Side-chain replacements in a nanobody against a Rhizobium sigma-70 region 2 protein

The target was an RNA polymerase sigma-70 region 2 domain-containing protein from Rhizobium.

Target sequence: MEQSHESVRENIVTNISRHRRLKAEIEELGPTFRSLAQALCKNPADAEDLVQELMAVTFANLDRFPDGMSLKSWMFENMYDSFRRKFDISK

Starting nanobody, numbered sequentially along the chain: EVQLVESGGGLVQPGGSLRLSCAASGFNSGVIEVIGWVRRAPGKGEELVAYIFVFYGSTDYADSVKGRFTISADISKNTAYLQMNSLRVEDTAVYYCAKFVDIGGTVTEHWGQGTLVTVSS

Structure prediction before any mutation:
């Protein structure tokens, strides 16, 4: 087996597979987090902005998502951080 | 079909910087696309240097380059970049750009022809 080329490809494919599975789970949690955003925000436009930011932050940081932590719990943390930045900010 | 063209290699002194470019034929936001940089040094096998999930922005690096190299992508220019700072003699290698595309669980891969980076005093 050609170790060096196979090892590089195996690393990338494994990470792609992990991201594909997580993407599907994140999308299935969409309604849950949309409902939460609506409960946290005064109006639907702010709630939608919060959901968009949550998704961007979550996807950008997937390689930092701890394997032992619930994806739902981690996304709750991301949402509250984003909410505080948008609506409870001290510069 | 899919063509990847690397550029930006050359001769540089230790401590110097280079920016490598990987021009691709296009990125499709409907699928998972990853650009990686892989290097092959004399007498050594291939090493995955860095990769980026183009649309997610998620990145990772080999321990040997963390803090010195930065991978990025400009979707509007169909180009990925590797910014290499604080270069060392051991960074001397041919650097290859690779593109991996996952469509529904099937991953395809495409490789460039490489660009030479020589770090020498």
């Amino acid at each position: 087996m050609e170790q060096s080329h196979e090892s590089v490809r195996e690393n990338i494919v494994t990470n792609i597979s992990r991201h594909r599975r997580l993407k599907a789970e994140i999308e299935e949690l969409g309604p849950t987090f949309r409902s939460l955003a609506q409960a946290l925000c005064k109006n639907p436009a702010d709630a939608e902005d919060l959901v968009q930011e949550l998704m961007a932050v979550t996807f950008a940081n997937l390689d930092r998502f701890p394997d032992g932590m619930s994806l739902k719990s981690w996304m709750f943390e991301n949402m509250y951080d984003s909410f505080r930045r948008k609506f409870d900010i001290s510069k | 079909e899919v063509q990847l063209v690397e550029s930006g290699g050359g001769l540089v002194q230790p401590g110097g910087s280079l920016r490598l470019s990987c021009a691709a034929s296009g990125f499709n936001s409907g699928v998972i696309e990853v650009i990686g940089w892989v290097r092959r040094a004399p007498g050594k096998g291939e090493e995955l240097v860095a990769y980026i999930f183009v649309f997610y922005g998620s990145t990772d690096y080999a321990d040997s380059v963390k803090g010195r190299f930065t991978i990025s992508a400009d979707i509007s220019k169909n180009t990925a970049y590797l910014q290499m700072n604080s270069l060392r003699v051991e960074d001397t290698a041919v650097y290859y750009c690779a593109k991996f595309v996952d469509i529904g669980g099937t991953v395809t891969e495409h490789w460039g022809q490489g660009t030479l980076v020589t770090v020498s005093s």

Every structure and outcome here reflects a computed view of the interface, and none was measured in a lab.

The first variant changed Tyr56 to Glu in the binder's CDR2, and following this replacement, predicted binding was enhanced. The tyrosine had rested against target His19 and Phe59, whereas the glutamate formed a salt bridge with target Lys23. With a lysine in reach, a negative charge was apparently worth more here than an aromatic ring. This variant became the reference, the best design so far and the base for further changes.

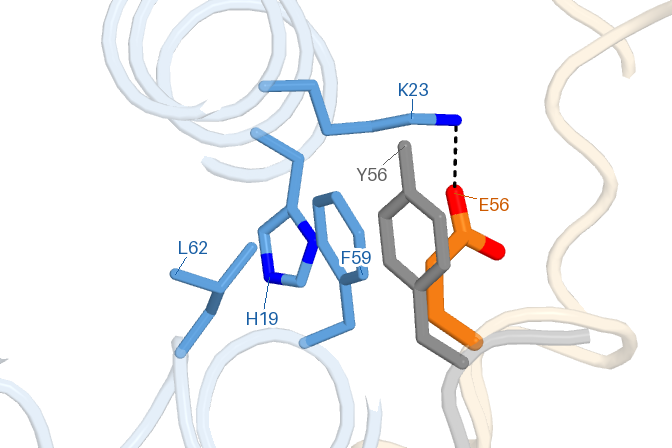
Tyr56 to Glu, with the old side chain in gray, the new one in orange, and target His19, Lys23, Phe59 and Leu62 in blue. Throughout, dashed lines are the polar contacts of just the one model drawn; the text follows the consensus of the predictions, so the two can differ.

Predicted affinity following Glu109 to His, in CDR3, turned out lower. The glutamate had lain along target Arg9 and formed a salt bridge with it, while the histidine found no stable partner. Histidine is mostly uncharged at neutral pH, so the loss of the charge pair was the likely cause. Glu109 was kept.

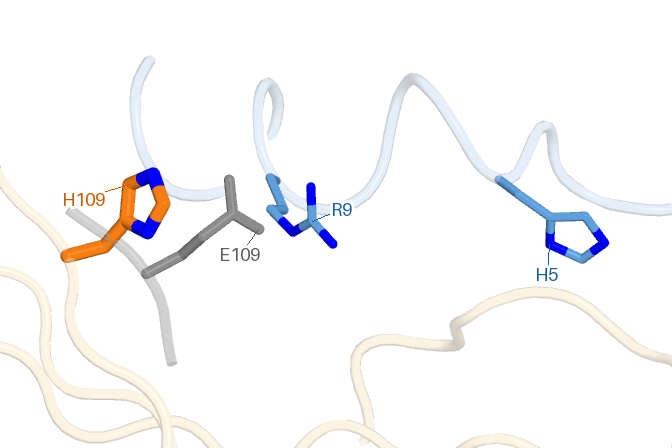
Glu109 to His, shown with target His5 and Arg9.

For Gly30 to Asp, in CDR1, the computed binding verdict was neutral. Neither residue made lasting contact with the target, so the added carboxylate presumably had nothing to attract or repel. The reference stayed as it was.

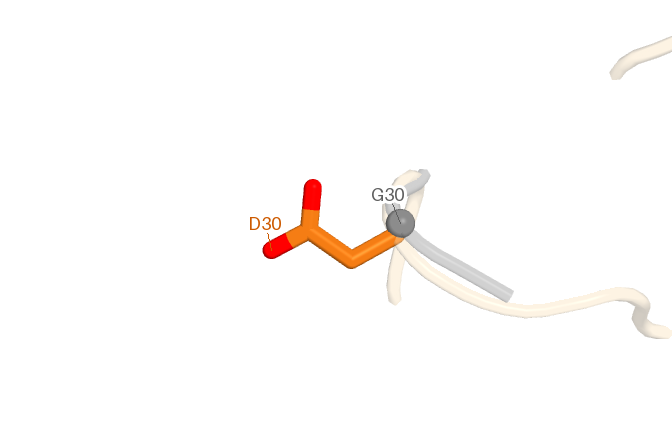
Gly30 to Asp, with no target residue near enough to be drawn.

Following Tyr51 to His, in CDR2, modelled binding was greatly enhanced. In the reference, the tyrosine touched target Ile12 and hydrogen-bonded to target Asn15 and Asp63, and the histidine did the same. The difference appeared nearby, where binder Asp60 came into contact with target Asp63, bringing like charges close together.

Those contacts did not explain so large a gain. One possibility is that the smaller imidazole satisfied the same polar partners while letting the surfaces settle closer. His51 joined Glu56 in the new reference.

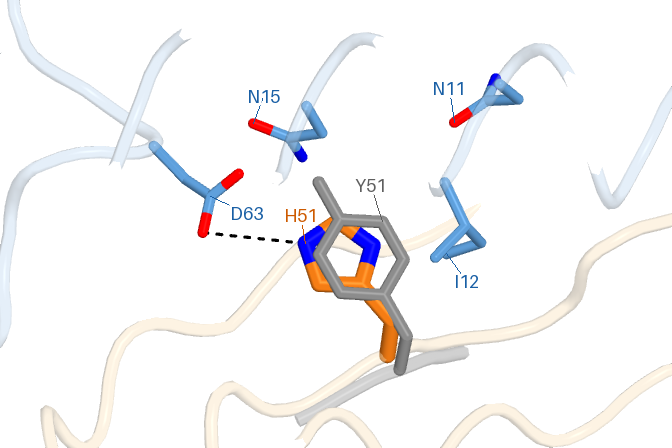
Tyr51 to His, shown with target Asn11, Ile12, Asn15 and Asp63.

Expected affinity following Ser58 to Val, also in CDR2, turned out much lower. The serine had sat against target Ala60 and hydrogen-bonded to the backbone and side chain of target Asp63. Valine, which is branched and has no hydroxyl, only leaned on Asp63, and binder His51 lost its hydrogen bonds to target Asn15 and Asp63. Binder Asp60 was no longer near the charge of target Asp63, but any relief from that seemed small beside the damage to the polar network. Ser58 stayed.

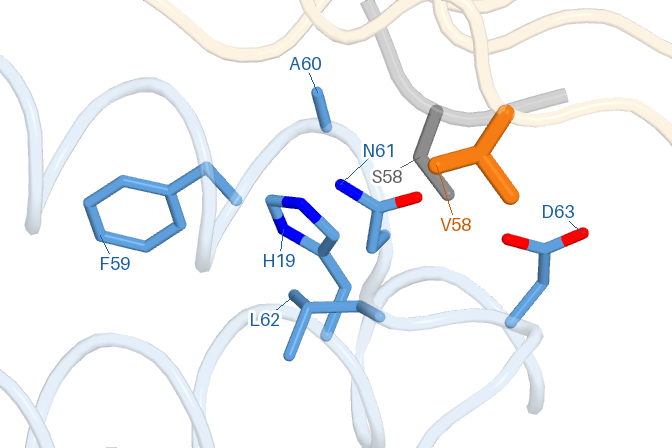
Ser58 to Val, shown with target His19 and the stretch from Phe59 to Asp63.

With Ser58 to Leu, the predicted verdict on binding was strongly unfavorable. Leucine reached target Leu62 and Asp63 but made none of the serine's hydrogen bonds. Binder His51 again lost its polar links, and binder Glu56 gave up its salt bridge with target Lys23 while gaining contact with target His19. The extra bulk probably pushed CDR2 out of position, and the replacement was dropped.

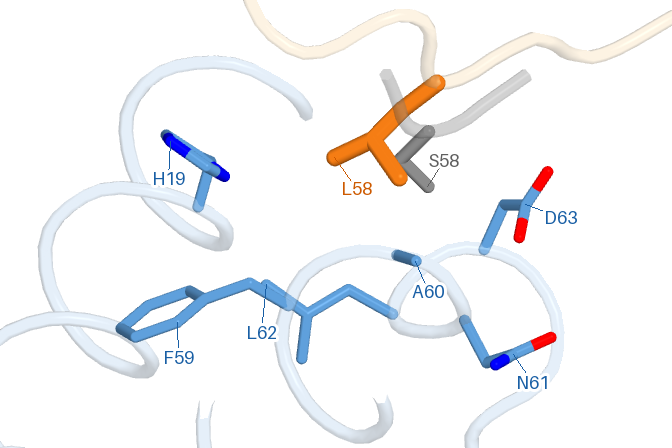
Ser58 to Leu, with target residues including His19, Leu62 and Asp63.

Following Gly104 to Asp, in CDR3, predicted binding was essentially unaltered. Neither the glycine nor the aspartate engaged the target steadily. As at binder position 30, belonging to a CDR did not make a residue part of the interface. The reference kept Gly104.

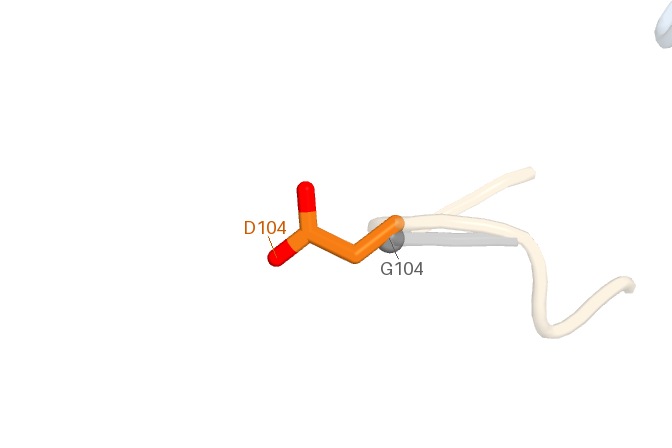
Gly104 to Asp, with no target residue within drawing distance.

Modelled affinity after Ser58 to Thr came out much lower, conservative though the replacement was. Threonine touched target His19, Leu62 and Asp63, and it hydrogen-bonded to the backbone of target Phe59 instead of to Asp63. Binder Ile32 also lost contact with target Ile16. Having a hydroxyl was evidently not enough, perhaps because the added methyl group changed how the residue sat. Binder His51 kept its hydrogen bonds here, so their loss could not be the whole explanation at position 58. The serine was retained.

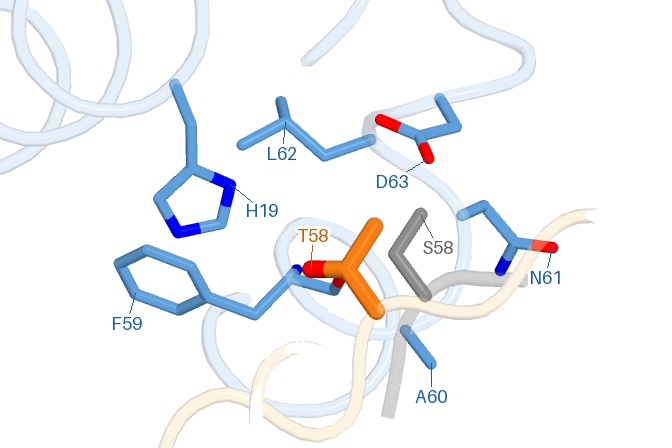
Ser58 to Thr, with target residues including His19, Phe59, Leu62 and Asp63.

For Ser58 to Gln, the computed binding verdict was strongly unfavorable. Glutamine can donate and accept hydrogen bonds, yet it merely lay against target Asp63. Binder His51 lost its bonds to target Asn15 and Asp63, binder Asp60 no longer pressed on Asp63, and binder Glu56 picked up contact with target His19. The amide was probably on too long a side chain to stand in for the serine hydroxyl. The reference was unchanged.

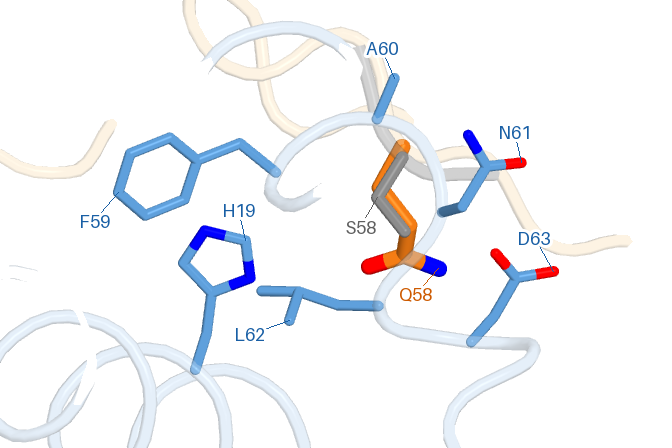
Ser58 to Gln, shown beside target His19 and residues Phe59 through Asp63.

Following Glu56 to Val, predicted binding was sharply reduced. In the current reference, the glutamate paired with target Lys23, touched target Phe59 and shared a backbone-to-backbone hydrogen bond with target Ala60. Valine kept only the Phe59 contact. In addition, binder His51 lost its hydrogen bonds and binder Ser58 came away from target Ala60. Together with the earlier tyrosine, this suggested that nonpolar contact at position 56 was a poor substitute for a charge that could reach the lysine. Glu56 remained.

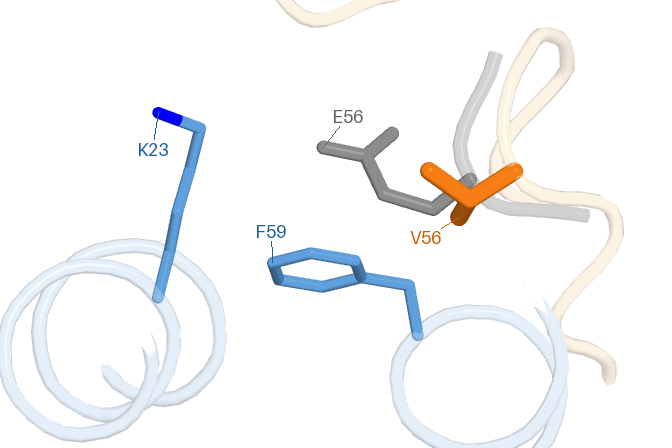
Glu56 to Val, shown with target Lys23 and Phe59.

Expected affinity following His51 to Lys turned out lower. Lysine kept a hydrogen bond to target Asn15, lay against that residue and formed a salt bridge with target Asp63, while binder Asp60 was no longer close to that like charge. However, the histidine's contact with target Ile12 disappeared, as did that of binder Leu48 with target Asn11. A compact ring offering both polar atoms and a surface for Ile12 seemed to suit the site better than a flexible cation, even one with a charged partner. His51 was kept.

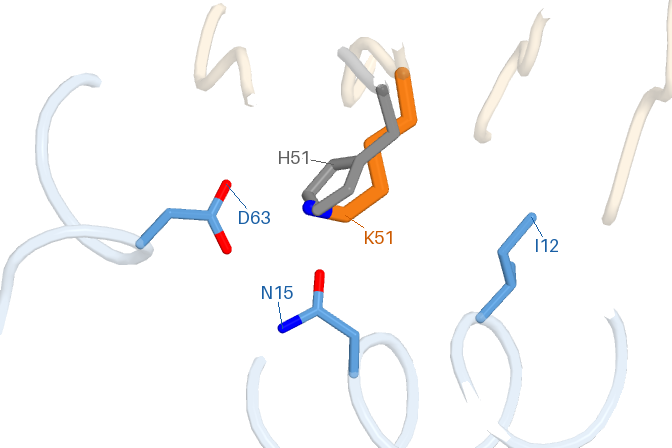
His51 to Lys, shown with target Ile12, Asn15 and Asp63.

For Ser58 to Gly, the modelled binding verdict was unfavorable. Glycine only grazed target Ala60 and made no hydrogen bond to target Asp63, and binder His51 lost its bond to target Asn15. The penalty was milder than with the larger residues, which would fit losing the hydroxyl without also crowding the site. The variant was set aside.

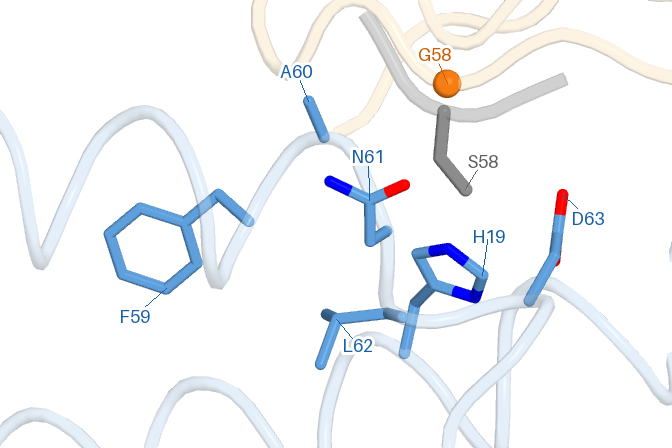
Ser58 to Gly, with target residues including Ala60 and Asp63.

Following Val34 to Ile, in CDR1, computed binding was reduced. Both side chains rested on target Ile12 and Ile16, so the added carbon brought no new partner. Meanwhile, binder Ile32 lost touch with target Ile16, and binder His51 lost its hydrogen bond to target Asn15. The shape of isoleucine may have disturbed its neighbors without offering anything in return. The replacement was not carried forward.

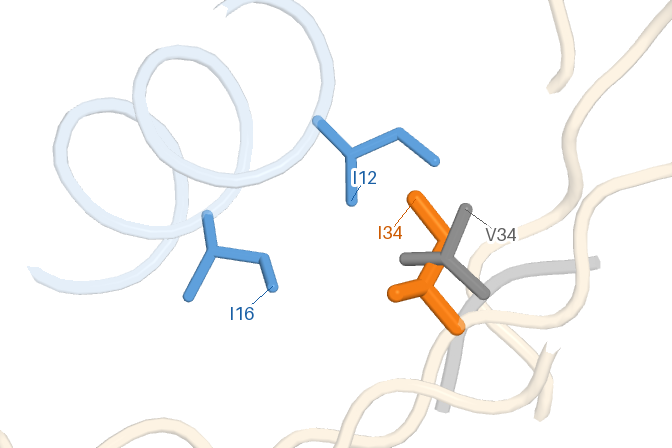
Val34 to Ile, shown with target Ile12 and Ile16.

Predicted affinity after Phe53 to Leu, in CDR2, was much lower. The phenyl ring had spanned Asn15, Ile16 and His19 on the target helix, whereas leucine reached only His19. Binder Ser58 also lost its contact with target Ala60. Both side chains are hydrophobic, so the broad, flat face of the ring was probably what mattered. Phe53 stayed in the reference.

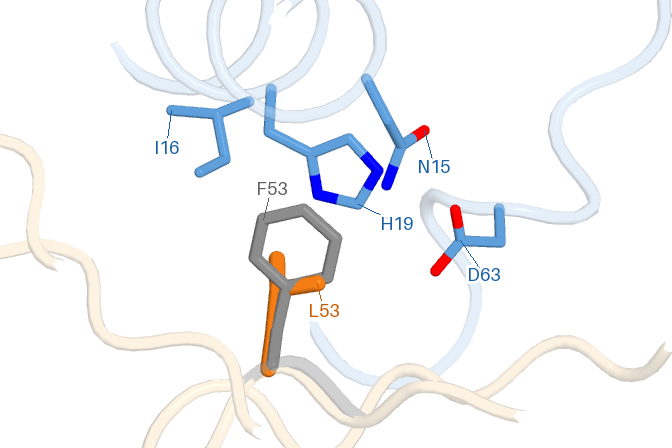
Phe53 to Leu, shown with target Asn15, Ile16, His19 and Asp63.

With Gly57 to Ala, in CDR2, the expected effect on binding was unfavorable. Either residue made only glancing contact with target Ala60, but with alanine, binder His51 lost its hydrogen bond to target Asn15. The local contacts explained little. Glycine allows backbone angles that are costly for other residues, and the loop may have needed that freedom between binder Glu56 and Ser58. Gly57 was retained.

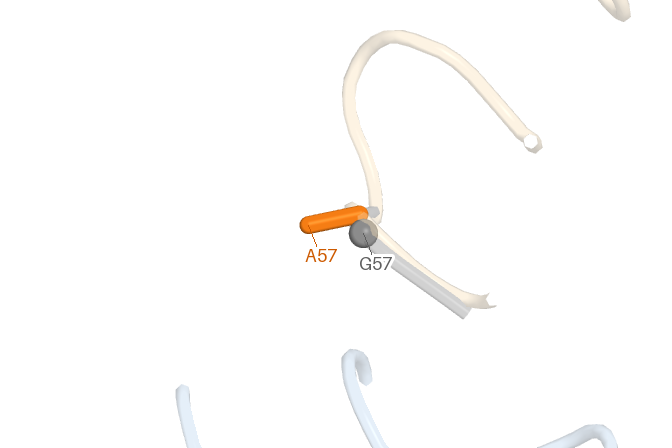
Gly57 to Ala, with no target residue close enough to appear.

Following Thr59 to Gln, in the binder's CDR2, modelled binding was about the same. A backbone hydrogen bond with target Arg64 gave way to one with target Asp63. Since the contact ran through the main chain in each case, the side chain probably mattered little. The reference kept its threonine.

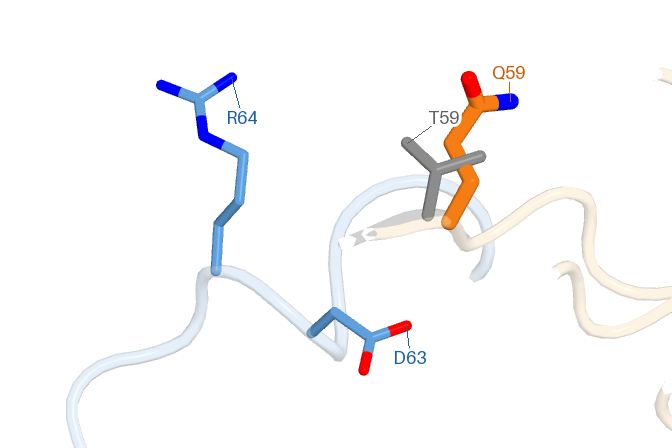
Binder Thr59 to Gln, shown with target Asp63 and Arg64.

Computed affinity following Ser58 to His turned out much lower. The ring touched target Asp63 without reproducing the serine's hydrogen bonds, and binder His51 lost its own bonds to target Asn15 and Asp63. Binder Glu56 now contacted and hydrogen-bonded to target His19 but lost the salt bridge with target Lys23. The pattern resembled that of leucine and again suggested too much bulk for the space. The variant was discarded.

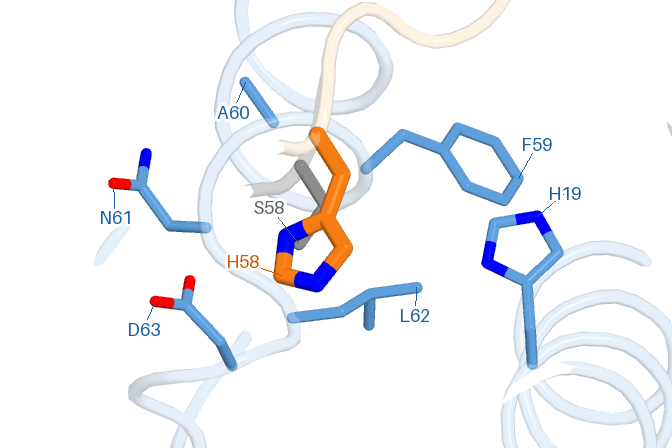
Ser58 to His, shown with target His19 and the Phe59 to Asp63 segment.

For Ser58 to Ala, the predicted binding verdict was unfavorable. Alanine preserved the contact with target Ala60 and nothing changed elsewhere, but the hydrogen bonds to target Asp63 were gone. Because alanine is serine without its hydroxyl, this was the cleanest evidence that the hydroxyl itself contributed. The heavier penalties for larger residues probably added a poor fit to that loss. Ser58 was kept.

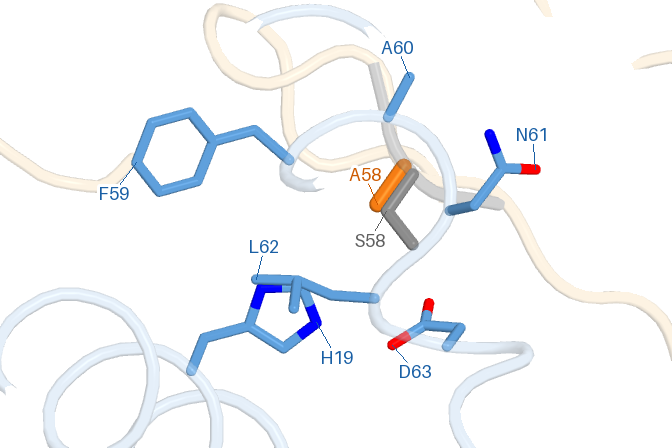
Ser58 to Ala, with target residues including Phe59, Ala60 and Asp63.

Following Val34 to Trp, in CDR1, predicted binding was enhanced. Tryptophan met the same target residues as valine, Ile12 and Ile16, but the surrounding contacts shifted. Binder Ile32 moved from target Ile16 to His19, binder His51 settled against target Asp63, and Arg40 in the binder's framework gained a hydrogen bond to the backbone of target Ser4. Binder Leu48 lost its contacts with target Val8 and Asn11.

The broad indole may have covered the target's isoleucines more fully, although the gain could also have come from the rearrangement around it. Since isoleucine had fared worse at this position, shape seemed to count for more than simply adding carbon. Trp34 was carried forward.

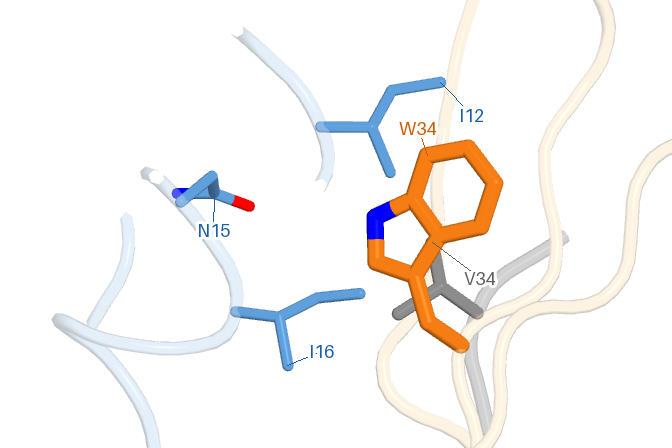
Val34 to Trp, shown with target Ile12, Asn15 and Ile16.

That variant was the best overall, combining Val34 to Trp, Tyr51 to His and Tyr56 to Glu. It was predicted to bind far better than the starting nanobody, and its interface was modelled with confidence.

Final sequence: EVQLVESGGGLVQPGGSLRLSCAASGFNSGVIEWIGWVRRAPGKGEELVAHIFVFEGSTDYADSVKGRFTISADISKNTAYLQMNSLRVEDTAVYYCAKFVDIGGTVTEHWGQGTLVTVSS

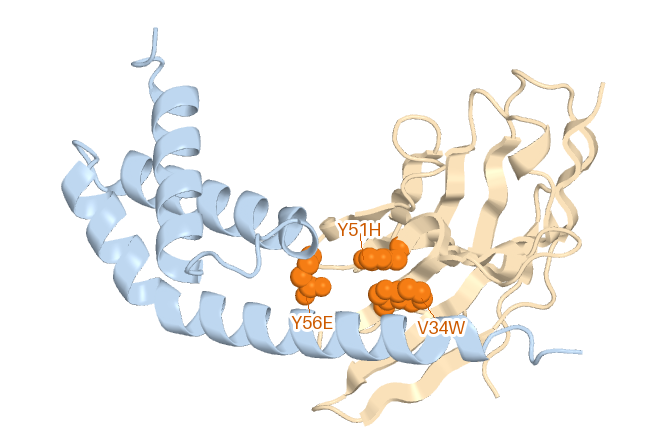
The whole final complex, with the target in pale blue, the binder in pale orange and the side chains that differ from the start as orange spheres.

Overall, the predictions favored broad aromatic side chains over the target's helical patch around Ile12 and Ile16. On the binder, that meant tryptophan rather than valine or isoleucine at position 34, and phenylalanine rather than leucine at 53. Binder Phe100 covered the same patch, and framework Val38 and Trp111 met target Val8, though none of these was varied.

They also favored acidic residues opposite the target's basic ones, with binder Glu56 facing target Lys23 and binder Glu109 facing target Arg9. Binder Asp102 paired similarly with target Arg20 but was not tested. Around target Asn15 and Asp63, the preference was for compact polar residues in CDR2, namely histidine at 51 and serine at 58, with glycine at 57.

The change to avoid most, according to the predictions, was any enlargement of binder Ser58, since every larger residue tried there fared far worse, whether polar or not. Removing its hydroxyl, replacing either of those glutamates with an uncharged residue, losing the ring at 53 or putting lysine at 51 also cost predicted affinity. The replacements tried at binder positions 30, 59 and 104 made little difference.